The starting design was an antibody Fv modelled against the growth inhibitor PemK from Rickettsieae, with loops from both VH and VL resting on the target.

PemK: MDKIEIKKGDIVVCVLSGDYGKPRPAVVIQSNSLNKTLASILVCPITTYLINTAIYRLLLTPTELNGLKSQSCIMVDKINAISIDKIDTKIGKLSFDEIIELNKALKYCQDLD

Starting Fv: VH: QVQLVQSGAEVKKPGASVKVSCKGSGYIFRYSSVHWVRQAPGQRLEWIGEIIPINGKTYYNQKFKGRVTLTVDISASTAYMELSSLRSEDTAVYYCARIPDYDEETNGFDVWGQGTLVTVSS VL: DVVMTQSPLSLPVTPGEPASISCRSSQSLLNIYDIYALNWYLQKPGQSPQLLIYGASIRASGVPDRFSGSGSGTDFTLKISRVEAEDVGVYYCMQNSDYSATFGQGTKVEIK

Co-folded model of the target and the binder:
């Protein structure tokens, strides 16, 4: 088994259901402590479709660190569990400030503290 | 420059098979799904199916299920459509088209091949 | 099976005048990502189709701003604000909402 080292905030390319099989970036939201023991990983999709501008559509500007090429948003309300072997590659990761905003949006969407 | 280039025109007899190729260039082939669409003379566009190169998964229009096989060769950046048990009503121009990779916001067929005429006649 | 219905099927136009094409689907085209999976294509005589609009309302790269798309749910419209001679051809709407695609019948636009 060829396991990619995956951490929360990593941006990976994967295929999710309901999107014509189009590979897309997704941000890993799963706790790092769970990555070694689970066969699946929790992700939120990233899209360049920016018509909906809500708190659960967290805007990302392309940077060298995050590896995105176009203005994008994280679909924080579309949490998916995928098998780790469905990940094609890691293209980047979120900055510290981007993770802070992601965590705020996740708490909001799930009604946590 | 993103391009899809298809194989040349084919003349076939009823009951034969045809295999059309579609070579992509100018983009990362494995990140774009390939779709096949046909157009019989004077008729509307008709979707045949889709293949996702990254995992080889296929989806077919039910009308063609059992007669069409979609495949890819990622190392050659080439998709193939094979249609078997040909009938005269399968005479059409066959197009390949792509949905662009995730770097493009487009979720439509932004690049089309030039078309391949398949003629089925006795 | 999603059925796509266009109207009109034939649309003679005068250059410089607006044109409007309607497309209706048998079910909502809003996908699980809250994107309308509705596209518009133009097929000029003797050519492969070309993408005009995706996501119901977003112009594809290089498409002039005289083309616009609108609509939601099951009802969609393509408008050409000022028709030009190069706009002749057959216009198709298409849905691609869930591992399938369906084209409308086509609307033939020609200069009268």
């Amino acid at each position: 088994m060829d396991k990619i080292e995956i951490k929360k905030g990593d941006i990976v390319v994967c295929v999710l259901s309901g999107d014509y099989g189009k590979p897309r970036p997704a941000v890993v939201i799963q706790s790092n402590s769970l990555n070694k023991t689970l066969a699946s990983i929790l992700v939120c999709p990233i899209t360049t479709y920016l018509i909906n501008t809500a708190i659960y559509r967290l805007l990302l500007t392309p940077t060298e660190l995050n590896g995105l090429k176009s203005q994008s948003c994280i679909m924080v309300d579309k949490i998916n569990a995928i098998s780790i072997d469905k990940i094609d590659t890691k293209i980047g990761k979120l900055s510290f400030d981007e993770i802070i905003e992601l965590n705020k949006a996740l708490k909001y969407c799930q009604d946590l503290d | 420059q993103v391009q899809l280039v298809q194989s040349g025109a084919e003349v076939k007899k009823p009951g034969a098979s045809v295999k059309v190729s579609c070579k992509g260039s100018g983009y990362i082939f494995r990140y774009s799904s390939v779709h096949w669409v046909r157009q019989a003379p004077g008729q509307r566009l008709e979707w045949i199916g889709e293949i996702i190169p990254i995992n080889g998964k296929t989806y077919y229009n039910q009308k063609f299920k059992g007669r069409v096989t979609l495949t890819v060769d990622i190392s050659a950046s080439t998709a193939y459509m094979e249609l078997s048990s040909l009938r005269s009503e399968d005479t059409a121009v066959y197009y390949c088209a792509r949905i662009p990779d995730y770097d493009e916001e487009t979720n439509g067929f932004d690049v089309w091949g030039q078309g391949t005429l398949v003629t089925v006649s006795s | 099976d999603v059925v796509m219905t266009q109207s009109p099927l034939s649309l003679p136009v005068t250059p410089g005048e607006p044109a409007s094409i309607s497309c209706r689907s048998s079910q909502s085209l809003l996908n699980i990502y809250d994107i309308y999976a509705l596209n518009w294509y133009l097929q000029k005589p003797g050519q492969s189709p070309q993408l005009l609009i995706y996501g119901a309302s977003i112009r594809a790269s290089g498409v002039p701003d005289r083309f616009s798309g609108s609509g939601s749910g099951t009802d969609f419209t393509l408008k050409i604000s000022r028709v030009e001679a190069e706009d002749v051809g057959v216009y198709y709407c298409m849905q691609n909402s869930d591992y399938s695609a369906t084209f409308g019948q086509g609307t033939k636009v020609e200069i009268k």

Numbering is sequential along each chain, and residues without a VH or VL label are PemK's. VH gathered around Gly21 to Pro25 and reached Asp88, while VL covered Tyr20, Tyr49 and the surface around Pro45, Met75 and Lys78. All structures and outcomes here were computed, not measured, so real binding may differ. Each mutant was built on the best design so far, called the reference, and compared with it.

## Mutant 1

Alanine in place of VL Tyr33, with methionine in place of VL Asn96, scored far below the reference. The tyrosine had lain against Asp19, Pro45 and Met75, and the asparagine against Tyr20. The mutant could not be placed reliably on PemK. Losing the ring is a plausible cause, but the two replacements were not separated.

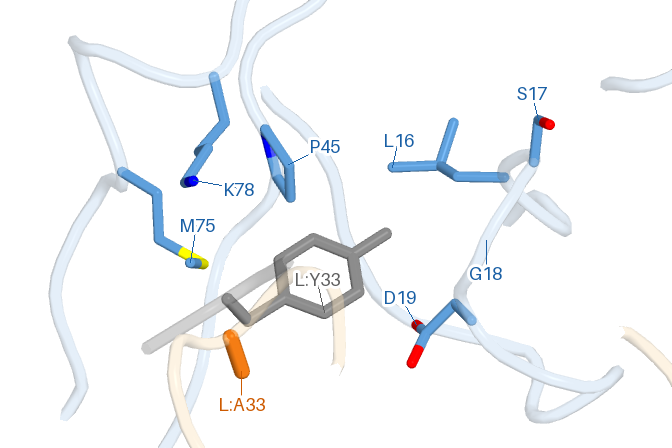
Alanine in place of VL Tyr33 near Asp19, Pro45 and Met75, with the old side chain gray, the new orange and target residues blue. These views use one predicted model apiece and draw its polar contacts as dashes; the description keeps to bonds found in a majority of the models.

## Mutant 2

Aspartate in place of VH Glu105 was predicted to strengthen binding. Glutamate had simply rested against Thr48. Aspartate formed a salt bridge with Arg24, a hydrogen bond to Thr47 and a backbone hydrogen bond to Thr48, suggesting that the shorter side chain positioned the same charge better. This became the reference.

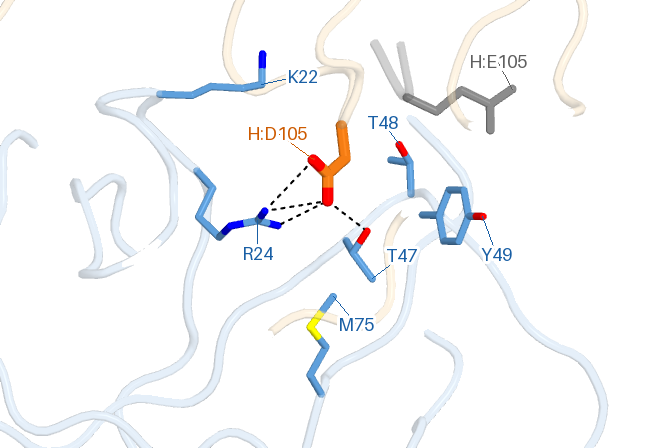
Aspartate in place of VH Glu105, beside Arg24, Thr47 and Thr48.

## Mutant 3

Tryptophan in place of VH Pro100 gave a poorer predicted binder. The backbone hydrogen bond from this position to Lys22 disappeared, as did one from VH Glu104, and tryptophan found no lasting contact. Proline's rigidity may have held the loop in a suitable shape.

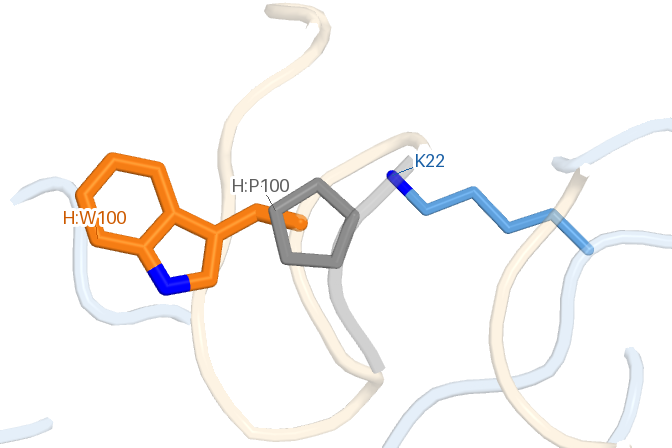
Tryptophan in place of VH Pro100, near Lys22.

## Mutant 4

Combining tryptophan in place of VH Pro100 with valine in place of VL Tyr33 was far inferior by the score. No dependable arrangement of the complex emerged. The drop exceeded that for tryptophan alone, perhaps because valine was too short to span Asp19, Pro45, Met75 and Lys78 as tyrosine had.

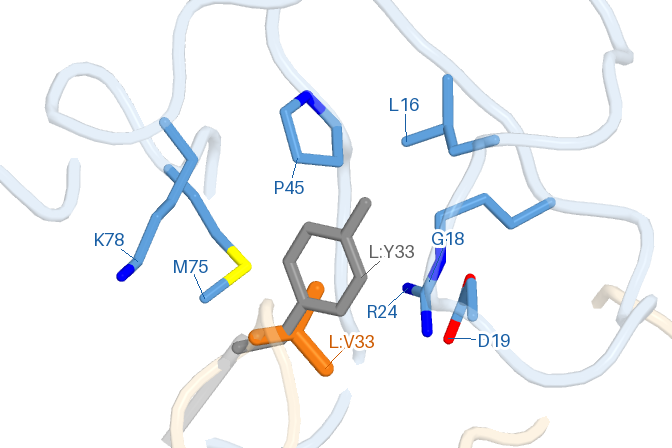
Valine in place of VL Tyr33, with Asp19, Pro45, Met75 and Lys78.

## Mutant 5

With tryptophan in place of VL Asp34 and phenylalanine in place of VL Asp98, the design scored below the reference. The first gave up salt bridges to Arg57 and Lys78, the second a backbone hydrogen bond to Tyr20, and both rings only grazed PemK. The lost charge pairing probably mattered, though either replacement could be responsible.

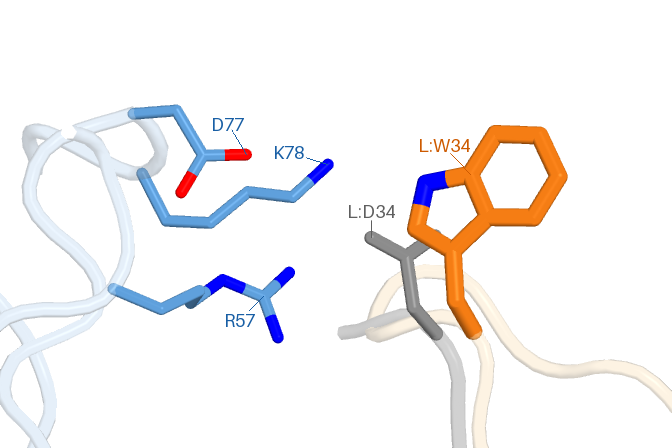
Tryptophan in place of VL Asp34, near Arg57, Asp77 and Lys78.

## Mutant 6

Tryptophan in place of VL Ser97 was predicted to weaken binding. Serine had only brushed Tyr20. Tryptophan reached Gly18, but the Fv shifted, and despite some new contacts VH Asp105 lost its salt bridge to Arg24 and VH Tyr31 its hydrogen bond to Asp88. Accommodating the ring apparently disturbed distant interactions.

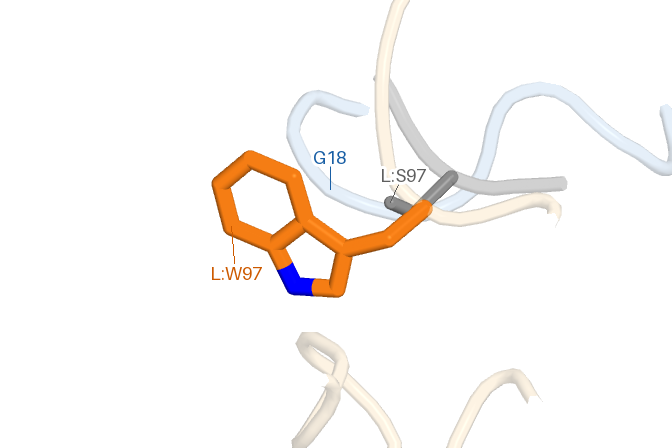
Tryptophan in place of VL Ser97 near Gly18, with the old binder laid onto the new pose.

## Mutant 7

Asparagine in place of VH Asp105 was inferior by the score. The neutral amide hydrogen-bonded to Thr48 and touched Tyr49, but the links to Arg24 and Thr47 were gone and the Fv moved. Taken with glutamate, this suggests the position needed both the charge and the short reach.

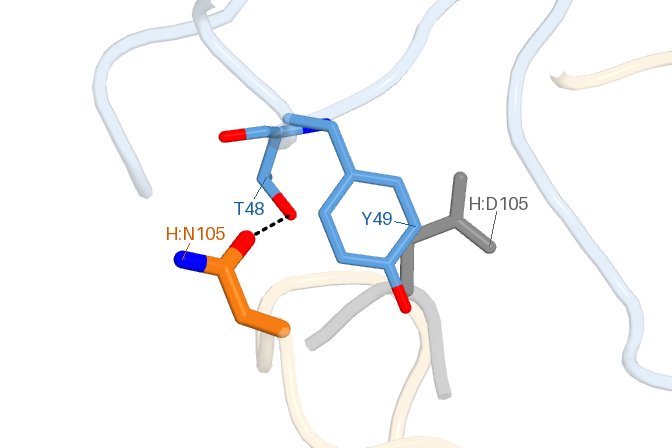
Asparagine in place of VH Asp105 near Thr48 and Tyr49, with the old binder overlaid on the new pose.

## Mutant 8

Glycine in place of VL Tyr99 scored above the reference. The tyrosine had leaned on Tyr20, which glycine hardly reached. However, VH Tyr59 now met Tyr20, and VL Tyr33 gained a hydrogen bond to Asp19 and contact with Arg24. Removing the ring may have let neighbouring loops settle closer. The glycine was carried forward.

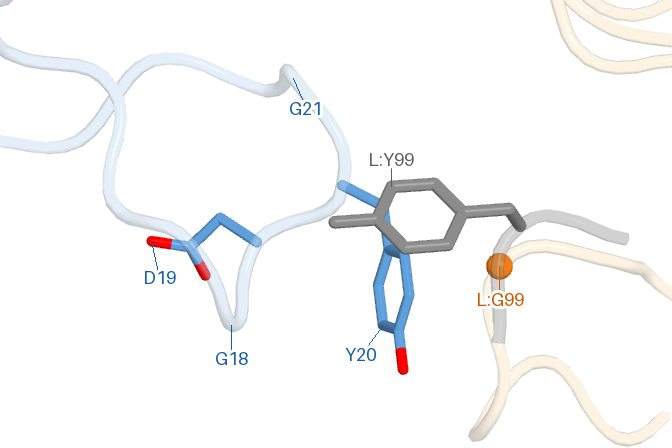
Glycine in place of VL Tyr99, beside Gly18 to Gly21.

## Mutant 9

Leucine in place of VL Gly55, plus methionine in place of VL Ser97, made a much poorer predicted binder. Leucine settled against Tyr49, while methionine had no stable partner. VH Tyr59 left Tyr20, and VL Tyr33 lost its Asp19 hydrogen bond and Arg24 contact. Added bulk at either site might have unsettled them.

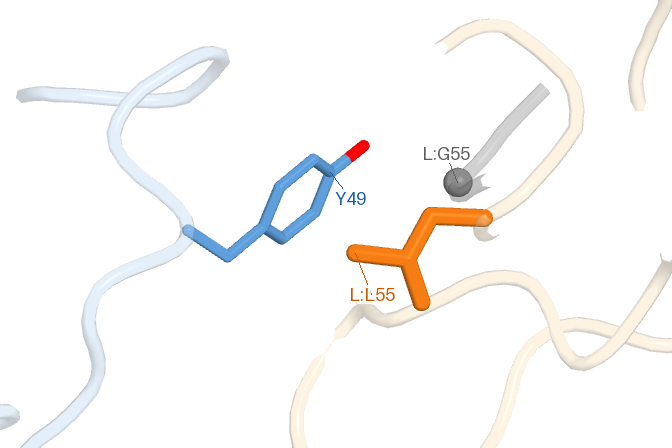
Leucine in place of VL Gly55, next to Tyr49.

## Mutant 10

Tryptophan in place of VH Ile99 was predicted to weaken binding sharply. Isoleucine had sat against Lys22, and there may have been no room for an indole, although the modelled complex was too uncertain to show this.

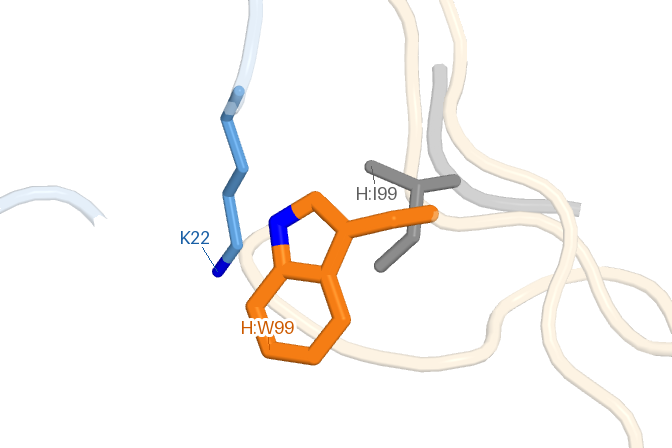
Tryptophan in place of VH Ile99, near Lys22.

## Mutant 11

Valine in place of VL Ile58 scored about level with the reference and was not kept. It retained contact with Tyr49 but no longer reached Ile51. New hydrogen bonds elsewhere, including one from the VL Gly55 backbone to Tyr49, may have compensated.

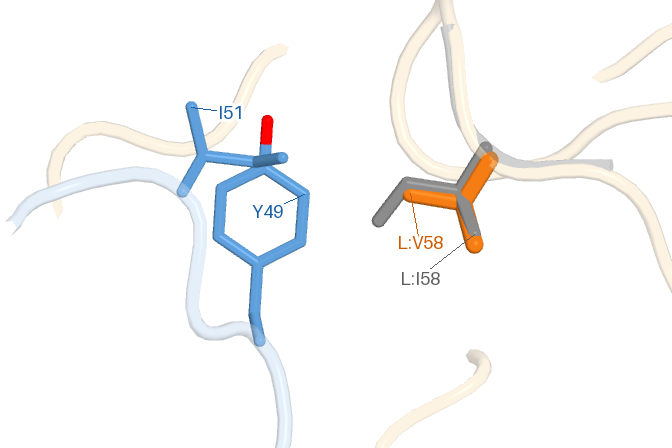
Valine in place of VL Ile58, with Tyr49 and Ile51.

## Mutant 12

Aspartate in place of VH Ile99, together with leucine in place of VL Tyr33, scored far below the reference. Aspartate gained a salt bridge to Lys22, but leucine touched only Met75, giving up Asp19, Arg24, Pro45 and Arg57. That loss may have outweighed the new charge pair, though the aspartate could have carried its own cost.

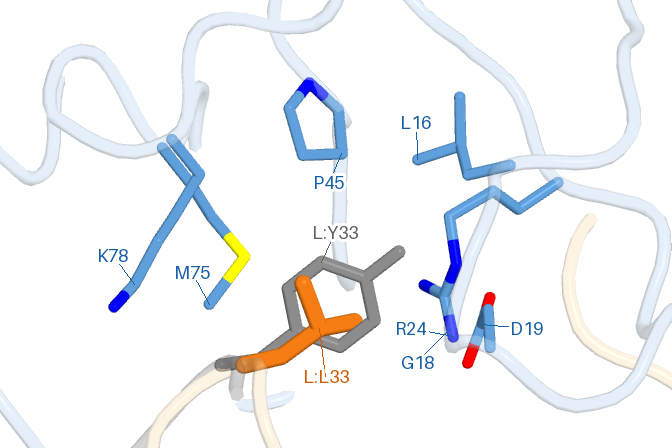
Leucine in place of VL Tyr33, with Asp19, Arg24, Pro45 and Met75.

## Mutant 13

Glycine in place of VH Asn55 left predicted binding essentially unchanged, and the reference stood. Asparagine had only skimmed Gly21 and glycine made no persistent contact, so there was seemingly little to lose.

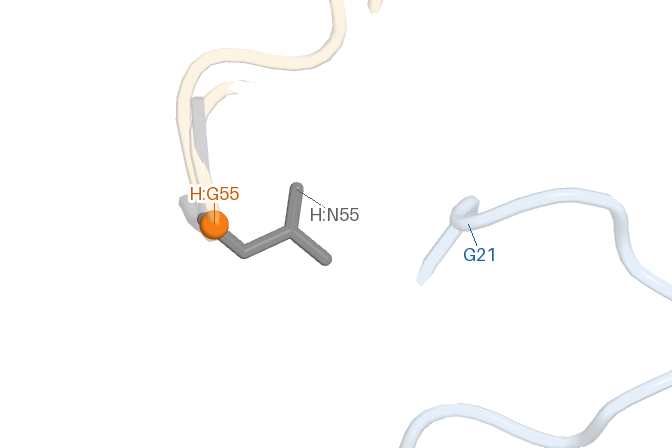
Glycine in place of VH Asn55, near Gly21.

## Mutant 14

Lysine in place of VH Arg30 was comparable by the score and was not adopted. Arginine's salt bridge to Asp88 vanished with no steady contact replacing it, which suggests that the bridge was dispensable.

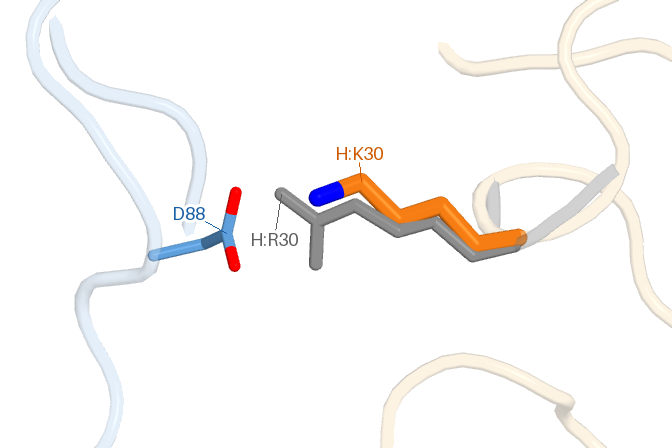
Lysine in place of VH Arg30, near Asp88.

## Mutant 15

Histidine in place of VH Arg30 produced a far poorer predicted binder. It too lost the salt bridge, making only glancing contact with Pro23 and Asp88. Since lysine lost the bridge harmlessly, the contacts do not explain the drop. A flexible, positive side chain may matter even without a fixed partner.

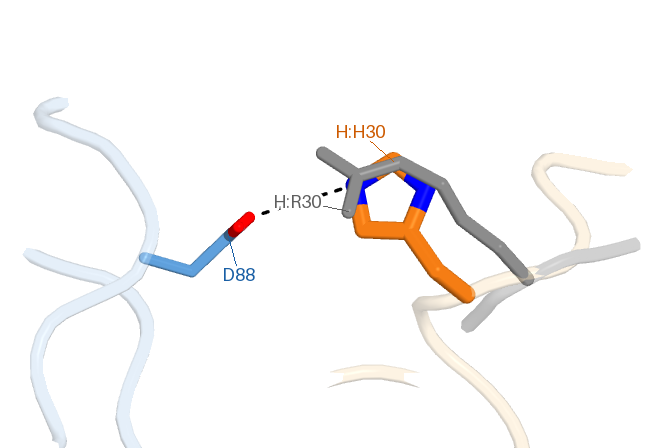
Histidine in place of VH Arg30, near Asp88.

## Mutant 16

Alanine in place of VH Ile99 and serine in place of VH Thr106 together scored much like the reference, which was retained. Isoleucine had contacted Lys22 and threonine had just brushed it, while neither smaller residue held on to PemK. Those contacts appear to have contributed little.

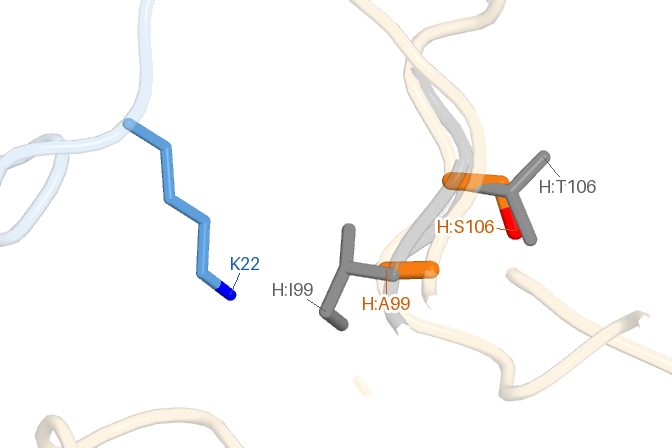
Alanine in place of VH Ile99 and serine in place of VH Thr106, near Lys22.

## Mutant 17

Tryptophan in place of VL Tyr33, with leucine in place of VL Ser97, was superior by the score. Tryptophan kept the Asp19 hydrogen bond and the contacts with Arg24, Pro45 and Met75, and extended to Leu16, Gly18 and Lys78. Leucine, like serine, scarcely met Tyr20. Meanwhile Lys22 left VH Ile99 for VH Ser33, VH Ile52 and a salt bridge with VH Glu50. The broader ring plausibly helped, but neither replacement was tested alone. Both were kept.

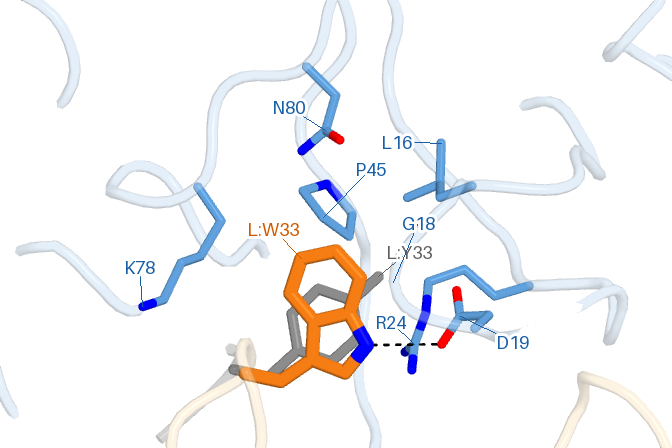
Tryptophan in place of VL Tyr33, among Leu16, Asp19, Arg24, Pro45 and Lys78.

## What PemK wants from a binder

Mutant 17 was the best design overall and scored far above the start, carrying VH Asp105, VL Trp33, VL Leu97 and VL Gly99.

Final Fv: VH: QVQLVQSGAEVKKPGASVKVSCKGSGYIFRYSSVHWVRQAPGQRLEWIGEIIPINGKTYYNQKFKGRVTLTVDISASTAYMELSSLRSEDTAVYYCARIPDYDEDTNGFDVWGQGTLVTVSS VL: DVVMTQSPLSLPVTPGEPASISCRSSQSLLNIWDIYALNWYLQKPGQSPQLLIYGASIRASGVPDRFSGSGSGTDFTLKISRVEAEDVGVYYCMQNLDGSATFGQGTKVEIK

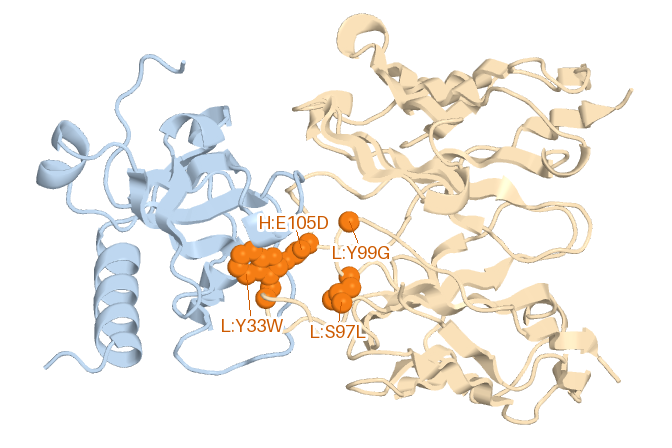
The final complex, with PemK pale blue, the Fv pale orange and side chains that differ from the start as orange spheres.

The predictions favored a large aromatic at VL 33, able to cover Pro45 and Met75 while hydrogen-bonding to Asp19, and a short acid at VH 105 for Arg24 and Thr47. They also favored proline at VH 100, glycine over tyrosine at VL 99, arginine or lysine at VH 30 and, less certainly, an acid at VL 34 facing Arg57 and Lys78. VH Tyr102 lay against Val13, Pro25 and Ile91 in both the starting and final designs, but was never varied.

They disfavored tryptophan at VH 99, VH 100 and VL 97, histidine at VH 30 and a neutral amide at VH 105. Every mutant with an aliphatic residue at VL 33 also fared badly, though each carried a second replacement. Extra bulk seemed worthwhile only where it extended the packing without displacing the salt bridges and hydrogen bonds around Arg24 and Asp19.